# Minibinder variants against a Streptomyces MoaF-like domain-containing protein

The target was a MoaF-like domain-containing protein from Streptomyces.

Target sequence: MKFSRLAYTAVPLVLAASVTGATAVEARPPSRPNECRDRGPGYTDTTVPAVGQTWTADFGVDTPIGKGPFLTTITYRSATAATIKVIKGPGTLTGLTQQITYSTTRLRACQYAVAWHEPISGVYVTQVEDYARHRTFDTILNGTQFFHMTGKFYPGTPSASSASRTGSAKHKSAGR

Starting binder sequence: MKVDLSSLTEQEKQRAEYLARSAKRALDDGDKQKLKAYVDRLNKHLGGPYTFDELMEYVEEVARAS

Co-folded model of the target and the binder:
């Protein structure tokens, strides 16, 4: 009775020899990184195009959460799991890395609303990702405060010059 | 130290450390409002009631360990 939960582990090798088309097709498409395509009428798949990839969100240096650059990556590990990393951020945010689960809604061709809770920072995020225009639109809820920001959204990790460029002077006008 | 972490998961410990580091930064910046906010969040996360002094002892321990 107890080992019935593990009955699955002994099955597998049969499929390793399958030369039928089952081997390649479904593994590849989720990782097409740089272009979103209109899938035509009736397409309802809410899976973000970036599964299997890392994308950068660059919010610049003028954000409501604090002075200085806010530059993050999201690595979409599956259709429901991702890793968020702050590459540069105000206060104690730089280097913060979190494992999250996320939900999605497809808004239109190439545009997805993604939402998650960050278990370490404690914030809730909705991030609208535009894979055609390479833009992101974020709402961050921290306690009872909502913060809204927009940024660039592009595949890969940020370049060194992007990180340097958004780093900045000690302007007093930066947040407080 | 009085703060007891033994019932926390690894992720809950990571959040406690995040809040402690944020409190330490606010203290070093002389920002009393942020310091109070982070210490209050830390107390809530740990299931309070801890005193401010007990929480600050933990904050300093985290800072010393990092």
């Amino acid at each position: 009775m107890k080992f019935s939960r593990l009955a699955y582990t002994a099955v597998p090798l049969v499929l390793a020899a399958s030369v039928t088309g089952a081997t390649a097709v479904e593994a590849r498409p989720p990782s097409r990184p740089n272009e979103c395509r209109d899938r035509g009428p009736g397409y309802t798949d809410t899976t973000v195009p970036a599964v299997g990839q890392t994308w950068t969100a660059d919010f610049g240096v003028d954000t409501p959460i604090g002075k200085g650059p806010f530059l993050t990556t999201i690595t979409y590990r599956s259709a429901t799991a991702a890793t968020i990393k702050v590459i540069k951020g105000p206060g104690t945010l730089t280097g913060l890395t979190q494992q999250i689960t996320y939900s999605t809604t497809r808004l239109r061709a190439c545009q997805y609303a993604v939402a998650w809770h960050e278990p370490i920072s404690g914030v809730y995020v909705t991030q609208v990702e535009d894979y055609a225009r390479h833009r992101t639109f974020d709402t961050i809820l921290n306690g009872t405060q909502f913060f809204h920001m927009t940024g660039k959204f592009y595949p890969g990790t940020p370049s060194a010059s992007s990180a340097s460029r958004t780093g900045s002077a000690k302007h007093k006008s930066a947040g407080r | 130290m009085k703060v007891d972490l033994s019932s926390l998961t690894e992720q809950e410990k990571q959040r406690a450390e995040y809040l402690a580091r944020s409190a330490k930064r606010a203290l070093d910046d002389g920002d009393k409002q942020k310091l109070k906010a982070y210490v209050d969040r830390l107390n809530k996360h740990l299931g309070g009631p801890y005193t401010f002094d007990e929480l600050m002892e933990y904050v300093e321990e985290v800072a010393r360990a990092s």

Every structure and every effect on binding described here was computed rather than measured.

## Helix 1 and the target's loops

Round 1 combined Q11E and Y18L in binder helix 1. Q11 had rested against target P119, and Y18 against target L93, L96, I120 and S121. The variant was predicted to bind far worse than the start, and both edits were dropped. It could not be placed reliably on the target. Losing a broad ring from a largely nonpolar patch was a plausible cause, though the new charge at position 11 may also have mattered.

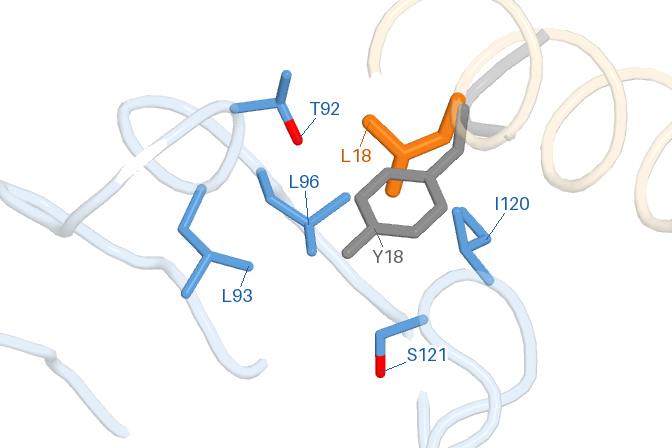
Y18L laid onto the earlier design's pose, with the old side chain gray, the new one orange, and target T92, L93, L96, I120 and S121 blue. In every panel, a dashed line is a polar contact in that particular model; some don't hold up in repeat predictions, and the text doesn't count them.

Round 2 made R25M farther along helix 1, where the arginine had lain against target loop residues G91 and T92. The computed verdict was improved binding, and this became the best design so far. M25 covered the same residues while the binder settled into a different position. A flexible, uncharged side chain probably suited this glycine and threonine surface, which offered arginine no charged partner.

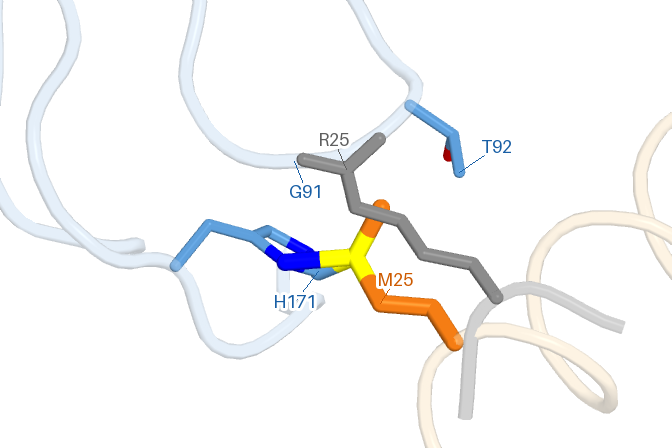
R25M beside target G91, T92 and H171.

## Helix 2 and the target's C-terminal stretch

Round 3 tested Y38R in helix 2, where the tyrosine had leaned on target R176. The variant was modelled as a far weaker binder than the best design so far, and Y38 stayed. R38 only grazed R176. An aromatic ring can lie favorably against arginine, so the edit may have traded useful packing for repulsion between like charges.

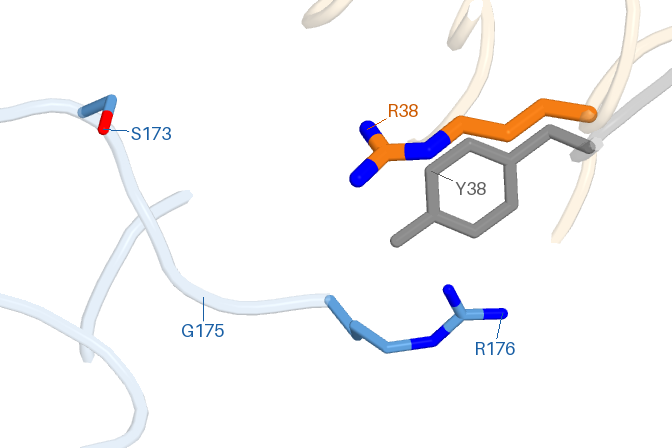
Y38R near target S173, G175 and R176.

Round 4 paired K34A with R41A in helix 2. K34 had hydrogen-bonded to the backbone of target S173, and R41 had brushed target N142 and R176. The prediction was severely impaired binding, and neither edit was kept. No dependable bound arrangement emerged. Removing these long, charged side chains presumably cost polar contacts, but their separate shares could not be told apart.

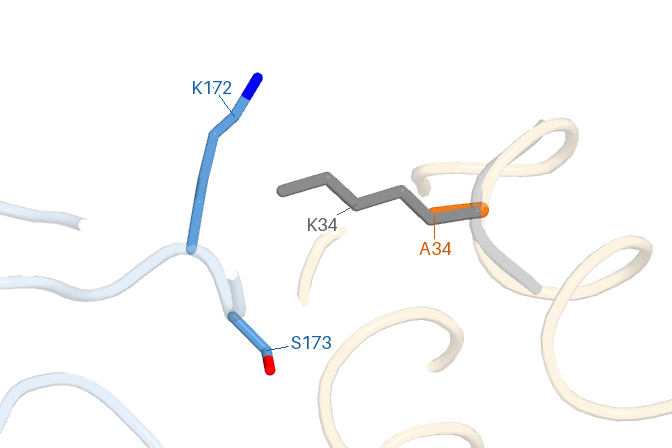
K34A laid onto the earlier design's pose, with target K172 and S173.

Round 5 joined R21E in helix 1 to Y38Q in helix 2. R21 had made glancing contact with target T92, while Y38 had sat against target R176. With these edits, the binder was expected to bind less tightly, so both were set aside. E21 fitted more closely against T92, but Q38 found no lasting partner. Loss of the ring may have outweighed any gain at T92, although the charge reversal could itself have been harmful.

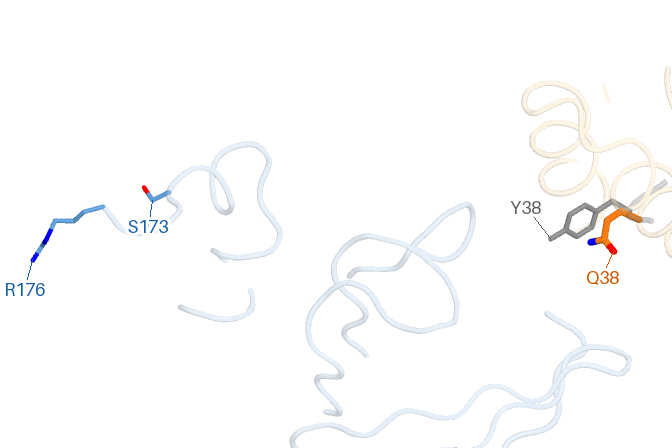
Y38Q with target S173 and R176.

## Along the length of helix 1

Round 6 placed D29P near the end of helix 1, where the aspartate had just reached target K172. The edit greatly weakened the predicted interaction and was discarded. P29 had no persistent contact with the target, and the binder moved. Proline can distort a helix, but the loss of aspartate's charge and polarity was also a possible cause.

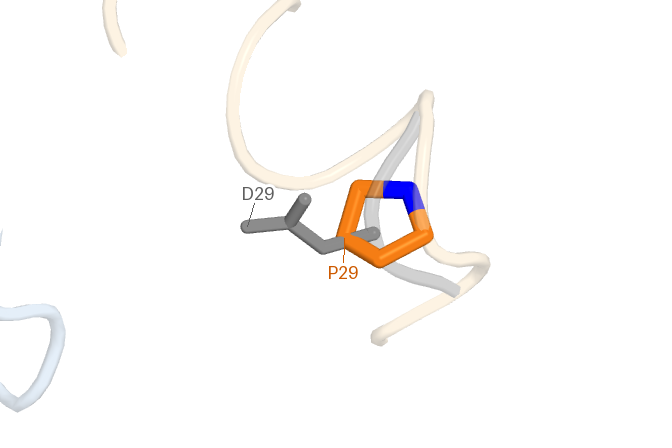
D29P with the old binder laid onto the new pose and no target residue close enough to draw.

Round 7 made Y18M alone, replacing a ring that in this design lay against target I120 and S121. The variant was predicted to bind far worse, and tyrosine was retained. Its placement was too uncertain for contacts to be read. Methionine preserved nonpolar character, which suggested that this site also depended on the flat shape or polar tip of tyrosine.

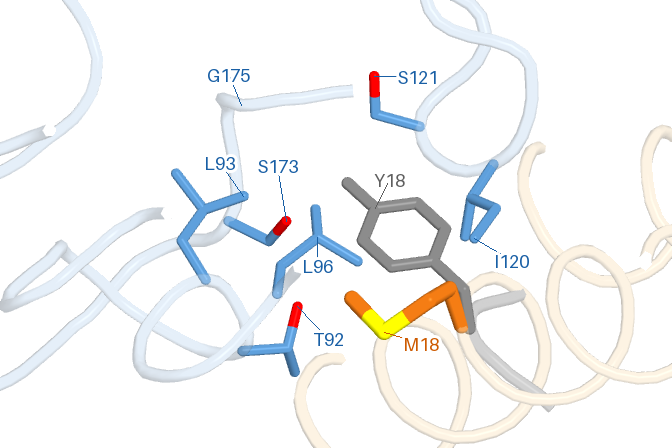
Y18M laid onto the earlier design's pose, among target residues including L93, L96, I120 and S121.

Round 8 brought R21K and S22N together in helix 1, where both original residues had only skimmed target T92. Computed binding improved, and the pair joined M25 in the best design so far. K21 remained a marginal contact, whereas N22 pressed against T92 and hydrogen-bonded to it. The longer reach of asparagine's amide offered a likely explanation, though neither edit was tested alone.

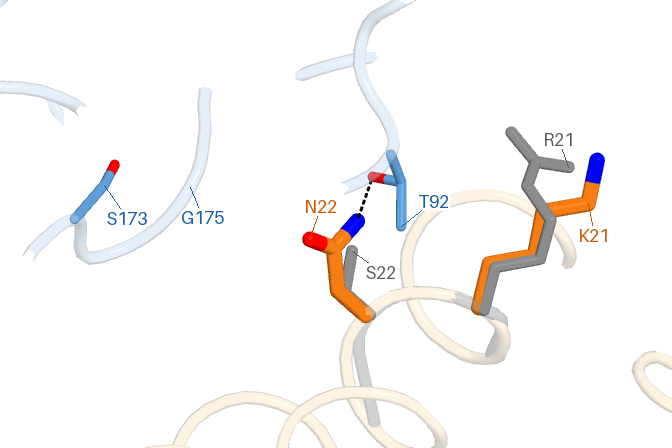
S22N and R21K near target T92, S173 and G175.

## Helix 1 at the target's P119–S121 loop

Round 9 introduced R15Y. The arginine had hydrogen-bonded to the backbone of target I120 and S121 while lying along I120. The variant was modelled as a much weaker binder than the best design so far and was dropped. It had no trustworthy position on the target. A rigid ring with a hydroxyl probably could not reproduce the reach and hydrogen-bond donors of arginine.

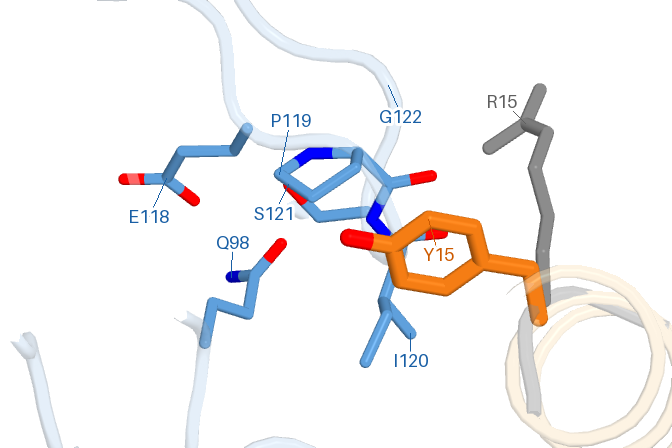
R15Y laid onto the earlier design's pose, beside target Q98 and E118 through G122.

Round 10 tried R15K, replacing the same link to the backbone of target I120 and S121. The calculation returned impaired binding, so R15 stayed. K15 still rested on I120, but the backbone hydrogen bonds were gone. Positive charge and a long carbon chain seemed to do only part of the job, with the remainder requiring arginine's guanidinium group.

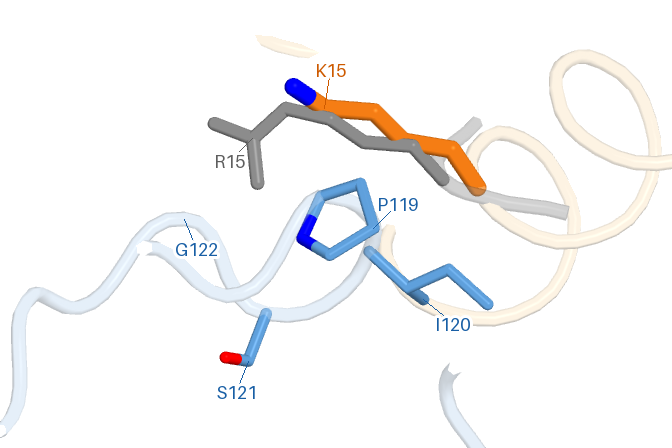
R15K beside target P119, I120, S121 and G122.

Round 11 combined Q11M and R15Q. Q11 had met target P119, and R15 had held the adjacent I120 and S121 backbone. With this pair, the binder was expected to bind far less tightly, and neither edit was carried forward. The complex could not be modelled with confidence. Glutamine may have been too short to replace arginine, consistent with the other edits at position 15, but the effect of Q11M remained unresolved.

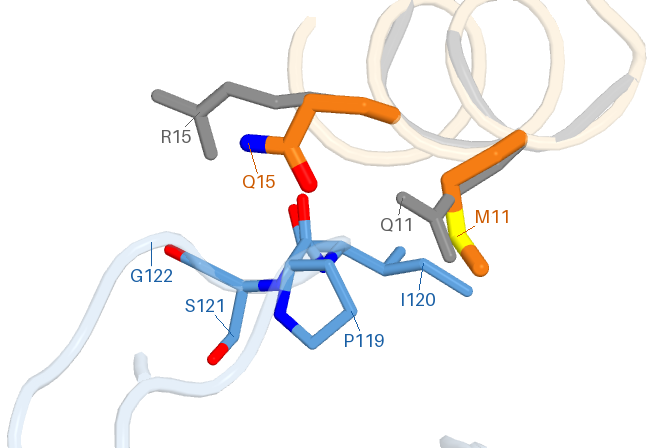
R15Q and Q11M laid onto the earlier design's pose, with target P119 through G122.

## Helix 2 and the turn leading into it

Round 12 made K34W in helix 2, where the lysine no longer had a consistent target contact. The edit strengthened the predicted interaction and was added to the best design so far. The binder repositioned, W34 settled against target strand residue N142, and binder Y38 gained a hydrogen bond to N142. Binder N22 lost its close packing against target T92 but kept its hydrogen bond. The broad indole probably gave helix 2 a surface to rest on, bringing Y38 within bonding range.

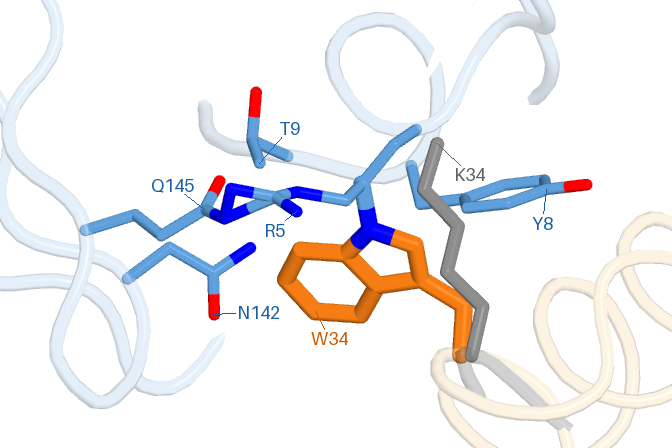
K34W with the old binder laid onto the new pose, near target R5, Y8, T9, N142 and Q145.

Round 13 tested W34E, replacing the indole that lay against target N142. The variant was predicted to bind far worse, and W34 was kept. In an altered binding position, E34 contacted target S173 and hydrogen-bonded to its backbone, while binder Y38 and R41 both lost hydrogen bonds to N142. The new polar contact apparently could not compensate for the loss of the cluster around N142.

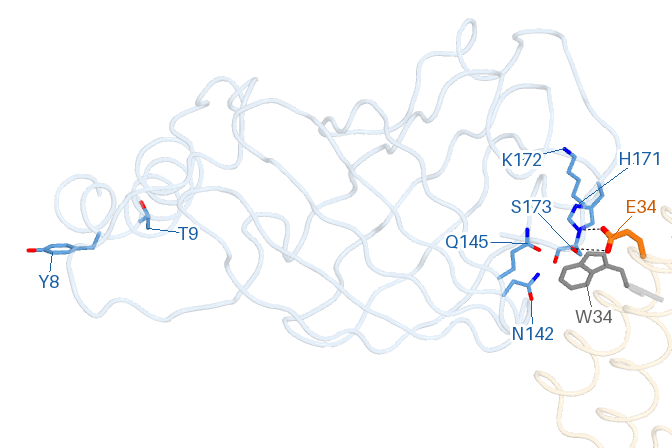
W34E among target residues including N142, Q145, K172 and S173.

Round 14 made Y38L, at the tyrosine that hydrogen-bonded to target N142. The computed verdict was much worse binding, and the edit was dropped. L38 made no sustained target contact. As the binder moved, its N22 regained packing against target T92, but its W34 and R41 lost their hold on N142. Like arginine and glutamine earlier, leucine did not replace tyrosine, suggesting that the ring and its hydroxyl were well matched to this site.

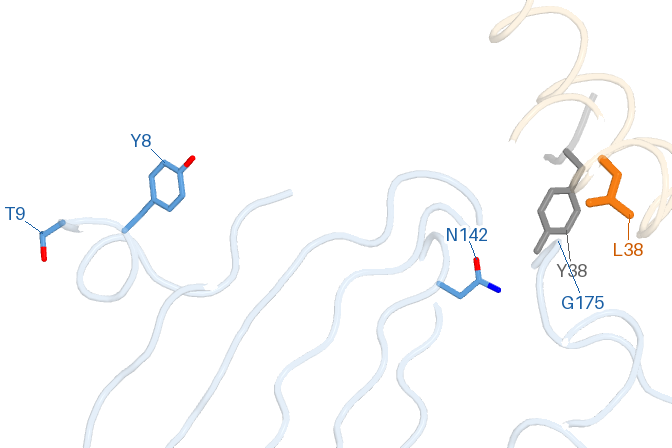
Y38L near target Y8, T9, N142 and G175.

Round 15 paired D31N, in the loop between the helices, with R41K in helix 2. D31 had had no regular target partner, while R41 had hydrogen-bonded to target N142. The variant was modelled as a far weaker binder than the best design so far and was set aside. N31 also stayed clear of the target, and K41 only brushed N142. The binder shifted, gaining N22 packing at target T92 but losing the W34 packing and Y38 hydrogen bond at N142. Lysine's shorter reach was a plausible cause, though D31N could have contributed.

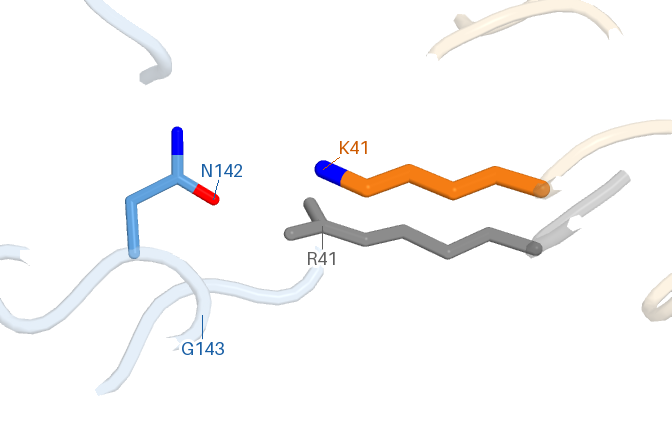
R41K beside target N142 and G143.

Round 16 tried D29L at the end of helix 1, where the aspartate now had no stable target contact. The prediction was strongly impaired binding, so D29 remained. L29 did not engage the target either, yet the binder moved and its W34 came away from target N142. Direct contacts did not explain this. Since proline had also fared badly, aspartate may have supported the binder's local shape or charge balance.

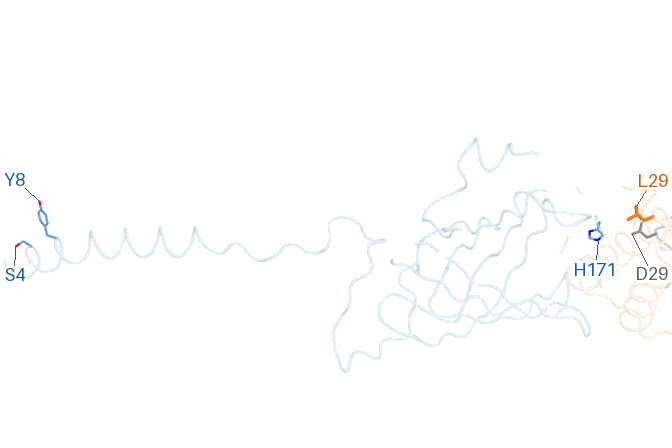
D29L with target S4, Y8 and H171.

Round 17 made R41E, reversing the charge of a side chain that hydrogen-bonded to target N142. With this edit, the binder was expected to bind far less tightly, and arginine was retained. E41 found no enduring contact, and in the displaced binder W34 and Y38 lost their interactions with N142. Together with the lysine variant, this suggested that a long hydrogen-bond donor at position 41 helped keep the rest of helix 2 in place.

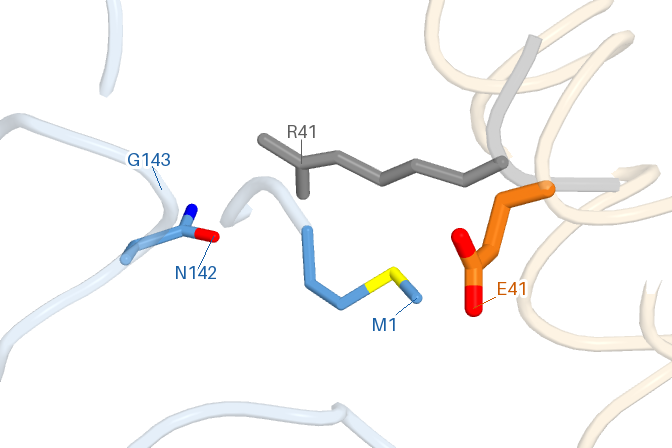
R41E near target M1, N142 and G143.

## Helix 1 at target L96 and I120

Round 18 combined Q14L and Y18H. Q14 had rested on target I120, and Y18 had spanned target L96, I120 and S121. The pair weakened the predicted interaction and was not kept. The binder changed position, with L14 still against I120 and H18 meeting I120 and S121 but no longer L96. The smaller ring may have preserved part of tyrosine's role, which would fit a milder loss than in the leucine and methionine variants at position 18, although Q14L confounded the comparison.

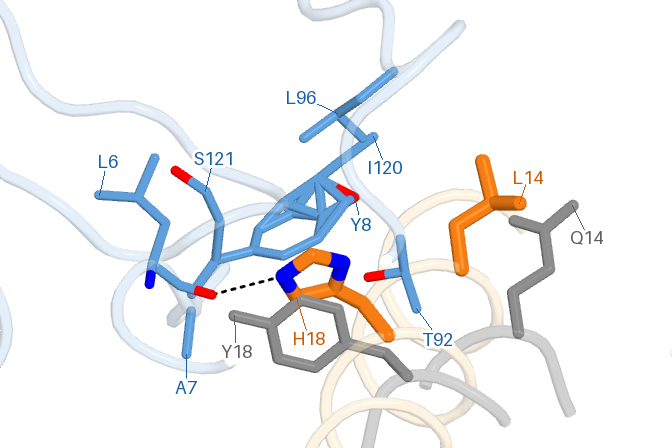
Y18H and Q14L among target residues including T92, L96, I120 and S121.

## The whole interface

The best design overall came from round 12 and carried R21K, S22N, R25M and K34W. It was predicted to bind far better than the start, and its interface was modelled with confidence.

Final binder sequence: MKVDLSSLTEQEKQRAEYLAKNAKMALDDGDKQWLKAYVDRLNKHLGGPYTFDELMEYVEEVARAS

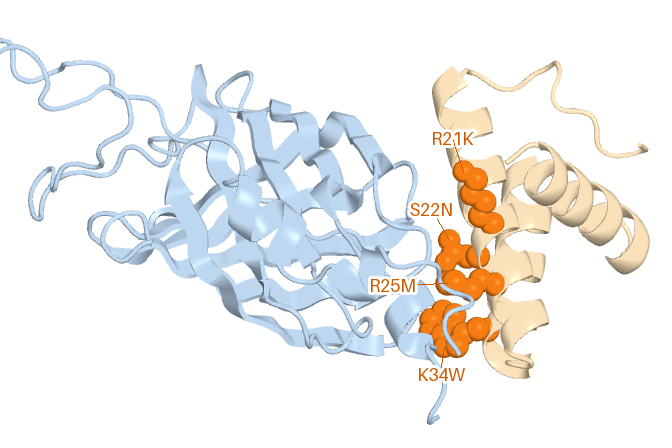
The whole final complex, with the target pale blue, the binder pale orange and the side chains that differ from the start as orange spheres.

On binder helix 1, the predictions favored arginine at position 15 to hydrogen-bond to the backbone of target I120 and S121, and tyrosine at 18 to cover target L96, I120 and S121. Binder Q11 and Q14 added packing at target P119 and I120, though neither was edited alone. At the target's G91–T92 loop, they favored a flexible nonpolar methionine at binder position 25 and a hydrogen-bonding asparagine at 22, the latter tested only alongside K21.

On helix 2, the predictions favored a cluster around target N142: a broad tryptophan at 34 for packing, with tyrosine at 38 and arginine at 41 for hydrogen bonds. These contacts appeared interdependent, since variants that changed any one of them in the best design lost the others too.

The predictions argued against giving up the rings at binder positions 18, 34 and 38, placing acidic residues at 34 or 41, and treating lysine as equivalent to arginine at 15. They also disfavored proline or leucine in place of binder D29, even though that residue had little direct contact with the target.